Mutating a minibinder against a MarR family protein

The starting design was a helical minibinder of 94 residues, and the modelling could not settle where it sat on its target, a MarR family protein from Prevotellaceae. All structures and binding effects described here were computed, not observed in an experiment.

Target sequence: MDKNTICKIRDIYRAISVFEDTFEAQFSLSINEAMLLCTLSEEGDMTSGDIARALGVLPSIASKLIRQVEDKHFVHRVMGQRDHRQMNFSLSEEGARKLEIIKCNEFEIPNVLKEVL

Starting binder: SDEDEFFDILAGGSGNAGEVLMDAQEAYERIAASLSDDARRRLRRFLRKLAAVFLFLARLFGNKEFSDYYRARRENPEEAVRIRDEYRRRVRNQ

A model of the two together, with the target as the first chain:
């Protein structure tokens, strides 16, 4: 077993944790919240079920994330075009601006993660 | 322990960070049935955290390989295998 490989796995795990904490401190969004905004920006309006599938999280976790970004005014509810009982979520103007701030800001990406980018 | 077995499988793969992450998904799937409920929950959470961060960064910086890979894993497993194999081939040739 290669000691460099073991150290690399530990470095990746630590870098992920540091990046998540730094990102949330800088932007007042968790990574999952930011991914929700990115998903809506790229794919358009989605139901909570669509969001859960796209993020790979349980429906209860998706509902919590949606409430958090809705409370921050980054996402708002819209009615489904064919079925008014179906609730879709849409990226707000504030949400779109938040994504642009994130994309335009310089923030440190740990070197071990840059190999993937 | 079960977590130690998971990390031992990953340590056997000596590729770059991207290969390690793809290998982690496969390793978890291979041993998930033999894990305790607690170990399975912890490793699944760990893998989702890794995938979320890498997928977010890939989308932010336009790296379609990881985005396509993680989408394909749920929708088209054969396509996911092709994307993974092509990524591994490209990385090993650099």

A script chose the mutations, all in the binder, and each candidate was built on and compared with the best design so far, the incumbent.

The candidate with aspartate in place of Phe54, phenylalanine in place of Leu60 and isoleucine in place of Phe61 is worth a look, because it impaired predicted binding. All three sat in helix 4. With neither design reliably placed, contacts could not explain the loss.

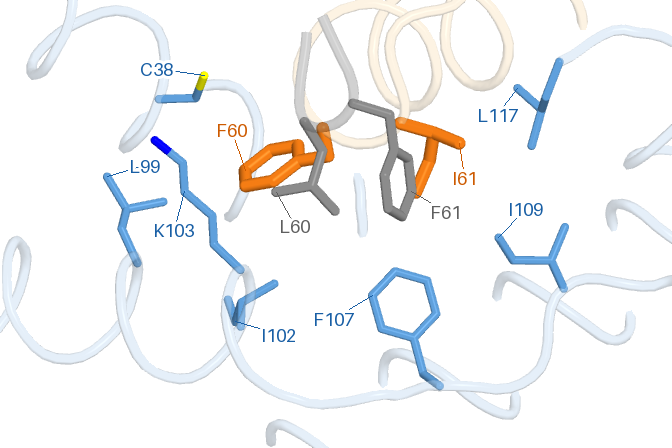
Phe60 and Ile61 near target Cys38, Ile102 and Phe107, with old side chains gray, new ones orange and target residues blue. The close-ups each come from a single predicted structure, whose polar contacts are dashed; the discussion ignores those that don't recur across predictions.

Consider histidine in place of Asp4. Predicted affinity rose, and this candidate became the incumbent. The mutation removed a negative charge from helix 1, but histidine made no lasting target contact, leaving the gain unexplained.

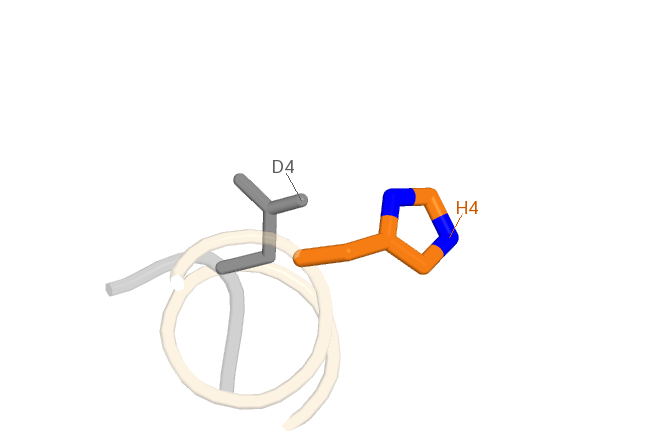
Histidine in place of Asp4, with no target residue close enough to draw.

Introduced into the incumbent, proline in place of Ala17 produced a loss in predicted binding. This helix 2 alanine had rested against target Ile12 and Glu115, with a backbone hydrogen bond to the latter. Proline has no amide hydrogen to donate, which may have mattered in this arrangement, and the candidate found no dependable pose.

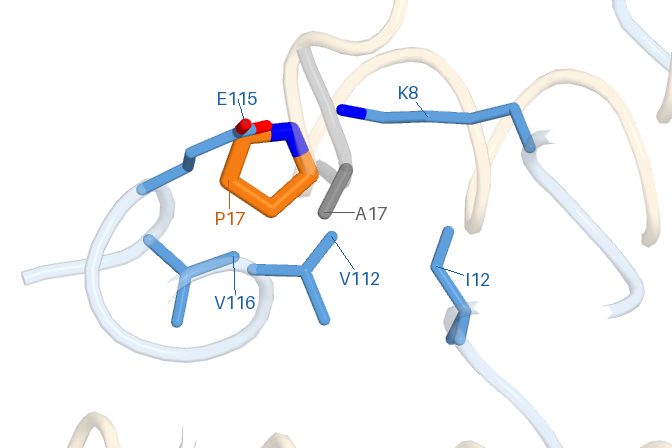
Proline in place of Ala17, laid onto the earlier pose near target Ile12 and Glu115.

With glycine in place of Ser34, the modelled grip loosened. Neither residue held onto the target, so any cause was probably indirect, perhaps glycine's tendency to destabilize helix 3.

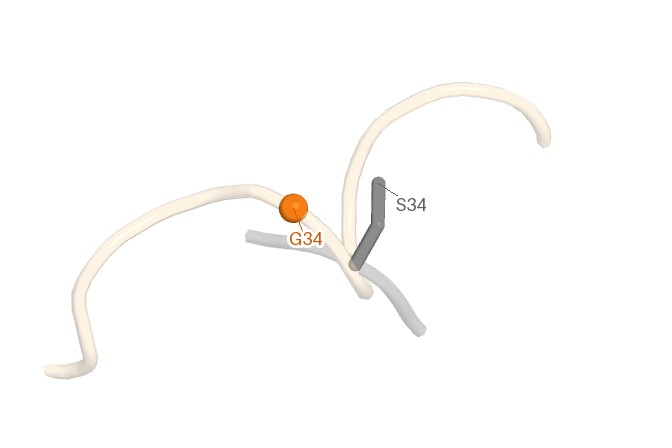
Glycine in place of Ser34, with the old binder laid onto the new pose and no target residue nearby.

What valine in place of Ala11 did to predicted binding was reduce it. The alanine, in helix 1, had only grazed target Thr5, and the candidate's placement became uncertain. A branched side chain may have suited that spot less well.

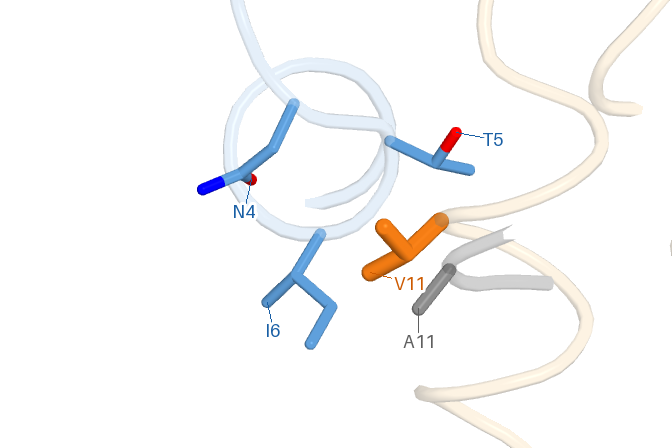
Valine in place of Ala11, laid onto the earlier pose near target Asn4, Thr5 and Ile6.

Aspartate in place of Asn16, proline in place of Ala17 and glutamine in place of Arg59 together impaired computed binding, leaving no clear pose. Asn16, in a loop, had lain against target Glu115, which could repel aspartate. Arg59, in helix 4, had formed salt bridges with target Glu42 and Glu43, which neutral glutamine cannot do. Proline had also already lowered the prediction alone.

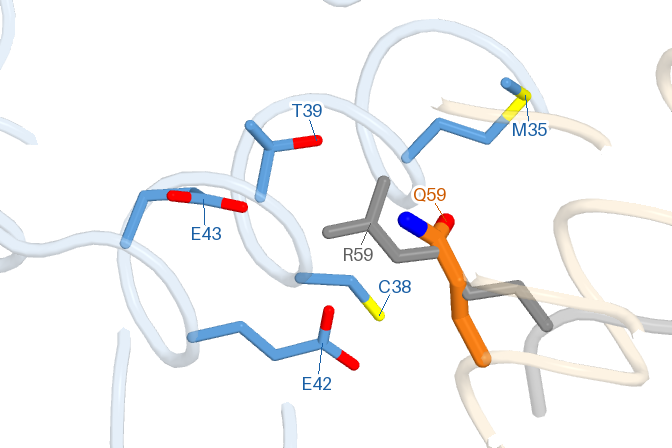
Glutamine in place of Arg59, near target Thr39, Glu42 and Glu43.

Consider valine in place of Phe6, proline in place of Ala17 and valine in place of Ala51. Predicted affinity rose greatly, and all three entered the incumbent. The binder shifted, and where Phe6 had made no stable contact, Val6 nestled against target Lys8, Ile9 and Ile12. Pro17 now met target Val112 and Val116, nonpolar partners suited to its ring, while position 51 stayed off the interface. No mutation could take sole credit, but proline's effect evidently depended on its context.

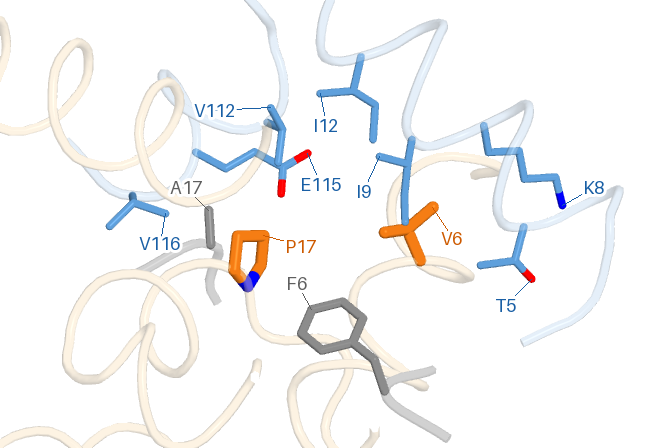
Val6 and Pro17 near target Lys8, Ile9, Ile12, Val112 and Val116, with the old binder laid onto the new pose.

Introduced together, tryptophan in place of Glu5, asparagine in place of Pro17 and tyrosine in place of Val53 produced a large loss in predicted binding, and the pose became unreliable. Glu5 had paired with target Lys8, and Val53, in helix 4, had fitted among target Ile16, Phe19, Glu20 and Leu113. The lost salt bridge, a polar residue at 17 or crowding at 53 could each have contributed.

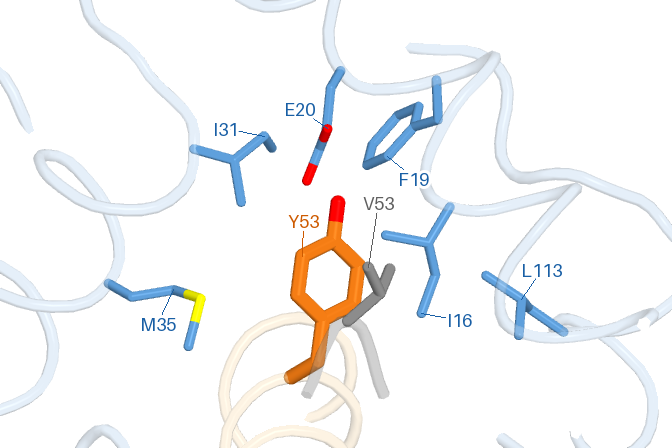
Tyrosine in place of Val53, near target Ile16, Phe19, Glu20 and Leu113.

With leucine in place of Val6, the predicted grip loosened sharply. Leucine kept none of valine's contacts, and the binder moved, bringing its His4 and Phe7 against target Met1. Both side chains are hydrophobic, so size or shape was the likely issue.

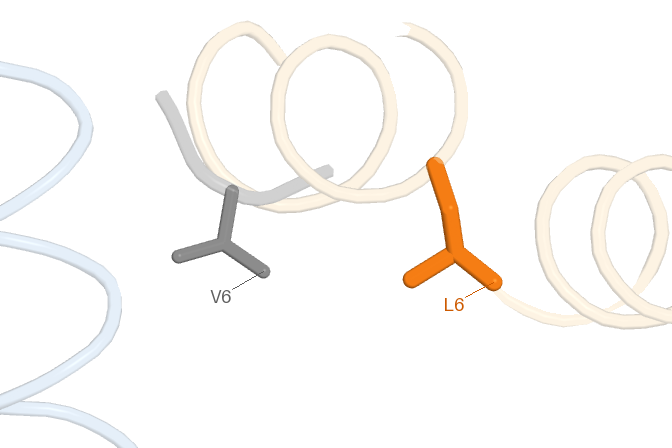
Leucine in place of Val6, with the old binder laid onto the new pose and no target residue nearby.

What lysine in place of Leu21, arginine in place of Lys49 and phenylalanine in place of Leu60 did to modelled binding was reduce it greatly, with no settled pose. Leu21, in helix 2, had covered target Val116, an unpromising partner for a charge. Lys49 had paired with target Glu20, and Leu60 had lodged against target Cys38, Ile102 and Lys103. The three effects could not be separated.

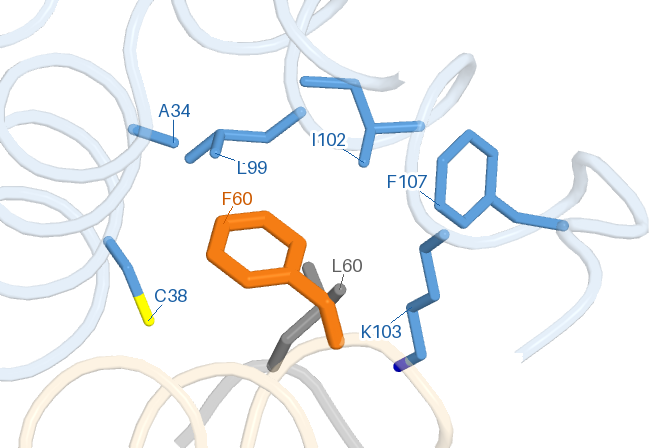
Phenylalanine in place of Leu60, near target Cys38, Ile102 and Lys103.

The candidate with asparagine in place of Arg45, leucine in place of Phe56 and alanine in place of Arg59 is worth a look, because it impaired predicted binding. All three lay in helix 4. Asn45 only brushed target Tyr13, where arginine had packed. Leu56 kept target Phe23, Ile31, Ala34 and Met35 but no longer reached Cys38. Ala59 gave up a hydrogen bond to target Thr39 and the salt bridges to Glu42 and Glu43. New salt bridges elsewhere apparently did not compensate.

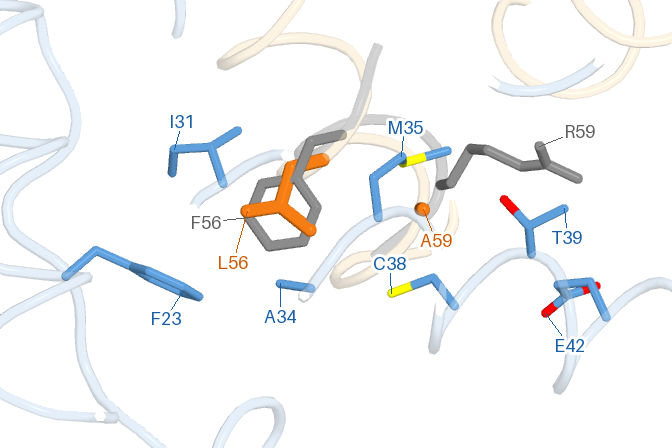
Leu56 and Ala59 near target Phe23, Met35, Cys38, Thr39 and Glu42.

Consider tyrosine in place of Phe54. Computed affinity fell, although the ring still lay against target Leu113, Val116 and Leu117 and added a hydrogen bond to the Val116 backbone. Binder Phe66 lost its contact with that valine. Perhaps a hydroxyl cost more in this greasy patch than its bond repaid.

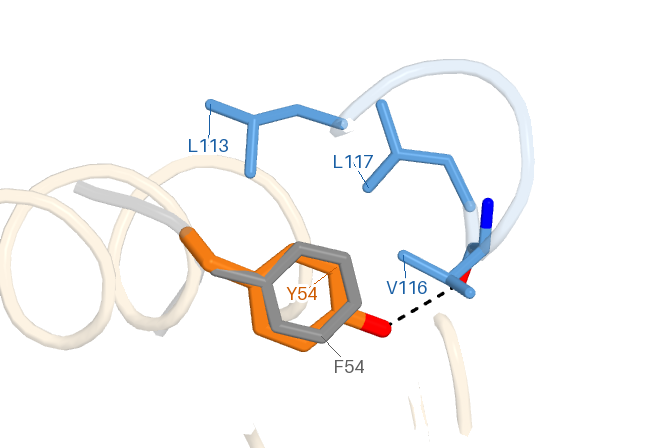
Tyrosine in place of Phe54, near target Leu113, Val116 and Leu117.

Introduced into the incumbent, lysine in place of His4 produced a large loss in predicted binding. By now histidine hydrogen-bonded to target Glu115. Lysine might have paired with that acid, but instead lay against target Met1 in a shifted pose, and binder Val6 left target Lys8 and Ile9. Histidine's geometry seemed more useful than a positive charge.

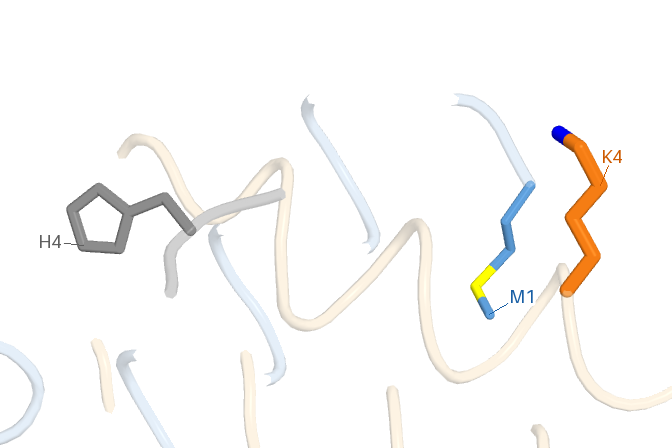
Lysine in place of His4, near target Met1, with the old binder laid onto the new pose.

With phenylalanine in place of Val6, restoring the original residue, the modelled grip loosened sharply. As with leucine, position 6 came away from the target and the binder shifted toward target Met1. This reversal showed that the earlier large gain relied on Val6, at least alongside Pro17 and Val51.

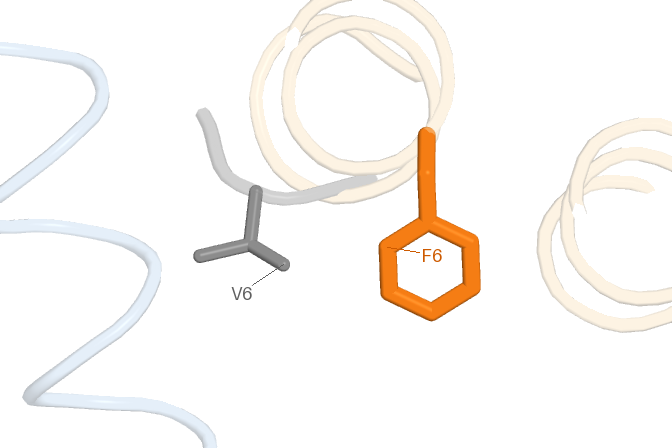
Phenylalanine in place of Val6, with the old binder laid onto the new pose and no target residue nearby.

What proline in place of Lys49 did to predicted binding was cut it severely, leaving the pose unresolved. Lysine had stretched along target Tyr13 and Ile16 to its salt bridge with Glu20. Proline offered neither that reach nor the charge, and probably disrupted helix 4.

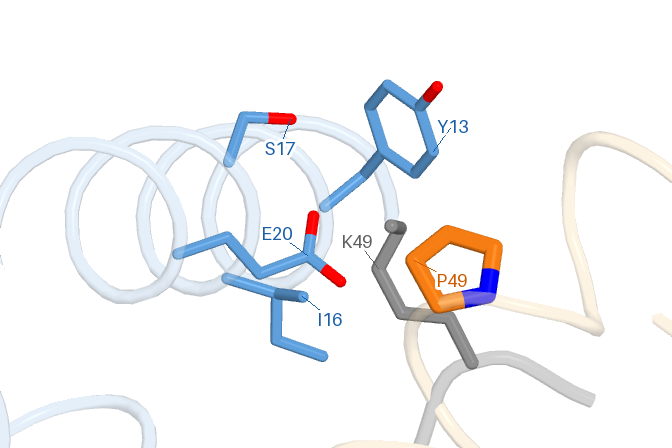
Proline in place of Lys49, near target Tyr13, Ile16 and Glu20.

Methionine in place of Leu57 is worth a look, because it greatly impaired computed binding. This helix 4 leucine had sat among target Phe19, Ile109, Leu113 and Leu117. The candidate could not be placed with confidence, suggesting that the pocket preferred leucine's branched shape to a flexible chain.

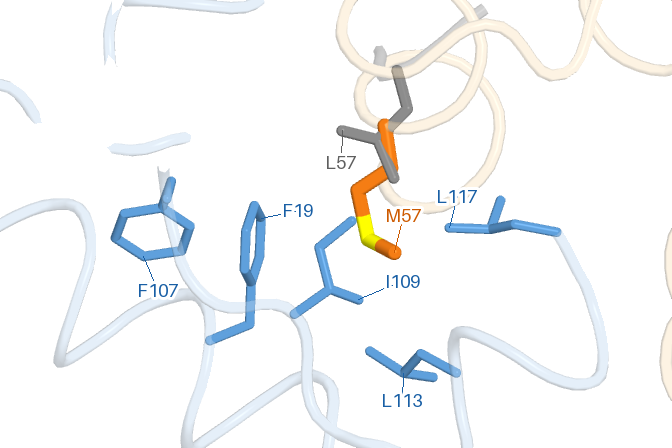
Methionine in place of Leu57, near target Phe19, Ile109, Leu113 and Leu117.

Consider tryptophan in place of both Val6 and Ser34, with leucine in place of Phe56. Predicted affinity dropped steeply. Trp6 kept target Ile9 and Ile12 but lost Lys8, Trp34 lost serine's faint contact with target Met1, and Leu56 again fell short of target Cys38. Binder Arg45 and Phe46 also lost packing, and no single mutation could be blamed.

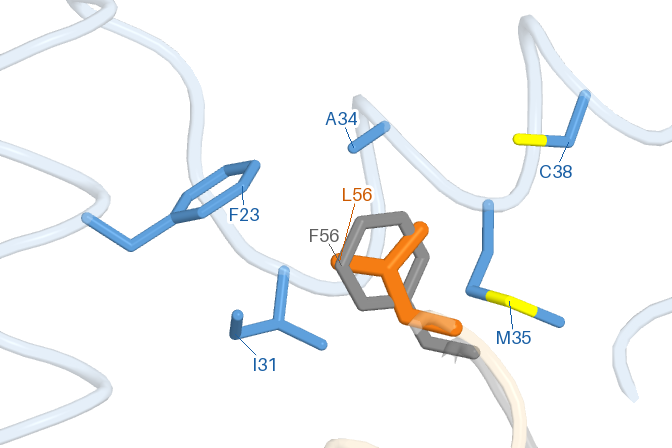
Leucine in place of Phe56, near target Phe23, Ile31, Ala34, Met35 and Cys38.

Introduced into the incumbent, tryptophan in place of Glu3 produced a large loss in modelled binding. The helix 1 glutamate had leaned on target Ile12, whereas tryptophan met target Met1. Binder Leu55 and Leu57 lost contact with target Met35 and Leu113 respectively, so the bulky ring may have unsettled the wider interface.

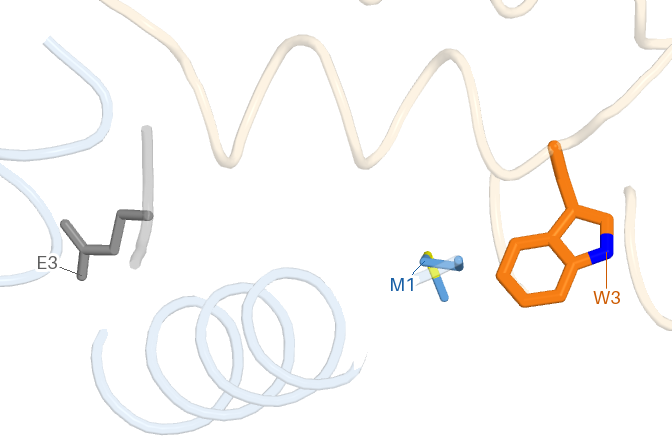
Tryptophan in place of Glu3, near target Met1, with the old binder laid onto the new pose.

With tryptophan in place of Val53, the predicted grip loosened sharply, and no convincing pose remained. The space among target Ile16, Phe19, Glu20 and Leu113 was probably too tight for a large ring, consistent with the earlier candidate carrying tyrosine there.

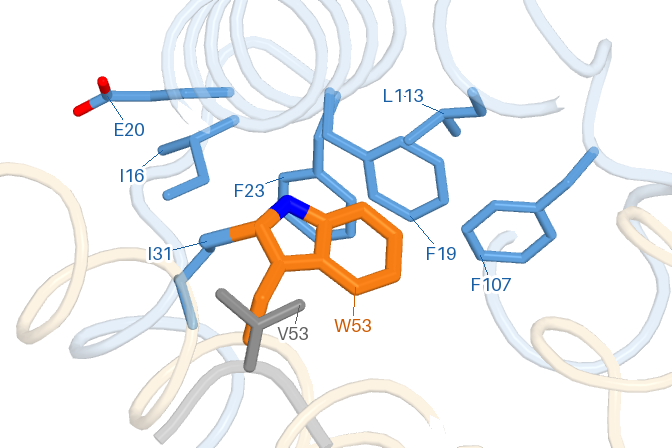
Tryptophan in place of Val53, near target Ile16, Phe19, Glu20 and Leu113.

The best design overall carried His4, Val6, Pro17 and Val51. It had a confidently modelled interface and far stronger predicted binding than the start.

Final binder: SDEHEVFDILAGGSGNPGEVLMDAQEAYERIAASLSDDARRRLRRFLRKLVAVFLFLARLFGNKEFSDYYRARRENPEEAVRIRDEYRRRVRNQ

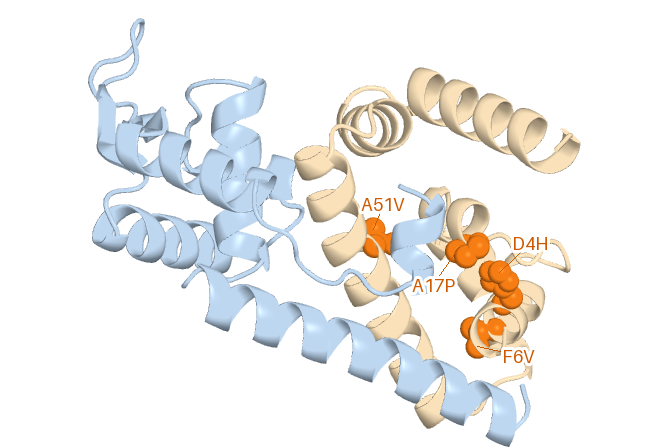
The final complex, with the target pale blue, the binder pale orange and side chains that differ from the start as orange spheres.

The predictions favored a binder whose helix 4 laid closely fitting hydrophobic side chains on the target: compact Val53 against target Ile16 and Phe19, branched Leu57 by target Ile109 and Leu113, and Phe54, without a hydroxyl, on target Val116 and Leu117. Binder Phe56 and Leu60 extended this surface to target Cys38, though neither was changed alone. Positive side chains met the target's acids, Lys49 pairing with Glu20 and Arg59 with Glu42 and Glu43, although their charges were never tested in isolation.

Near the binder's N-terminus, the predictions favored small, branched Val6 on target Lys8, Ile9 and Ile12, His4 bonding to target Glu115, and, in that setting, Pro17 on target Val112 and Val116. They argued against larger side chains at binder positions 3, 6 and 53, lysine at 4, methionine at 57 and proline within helix 4.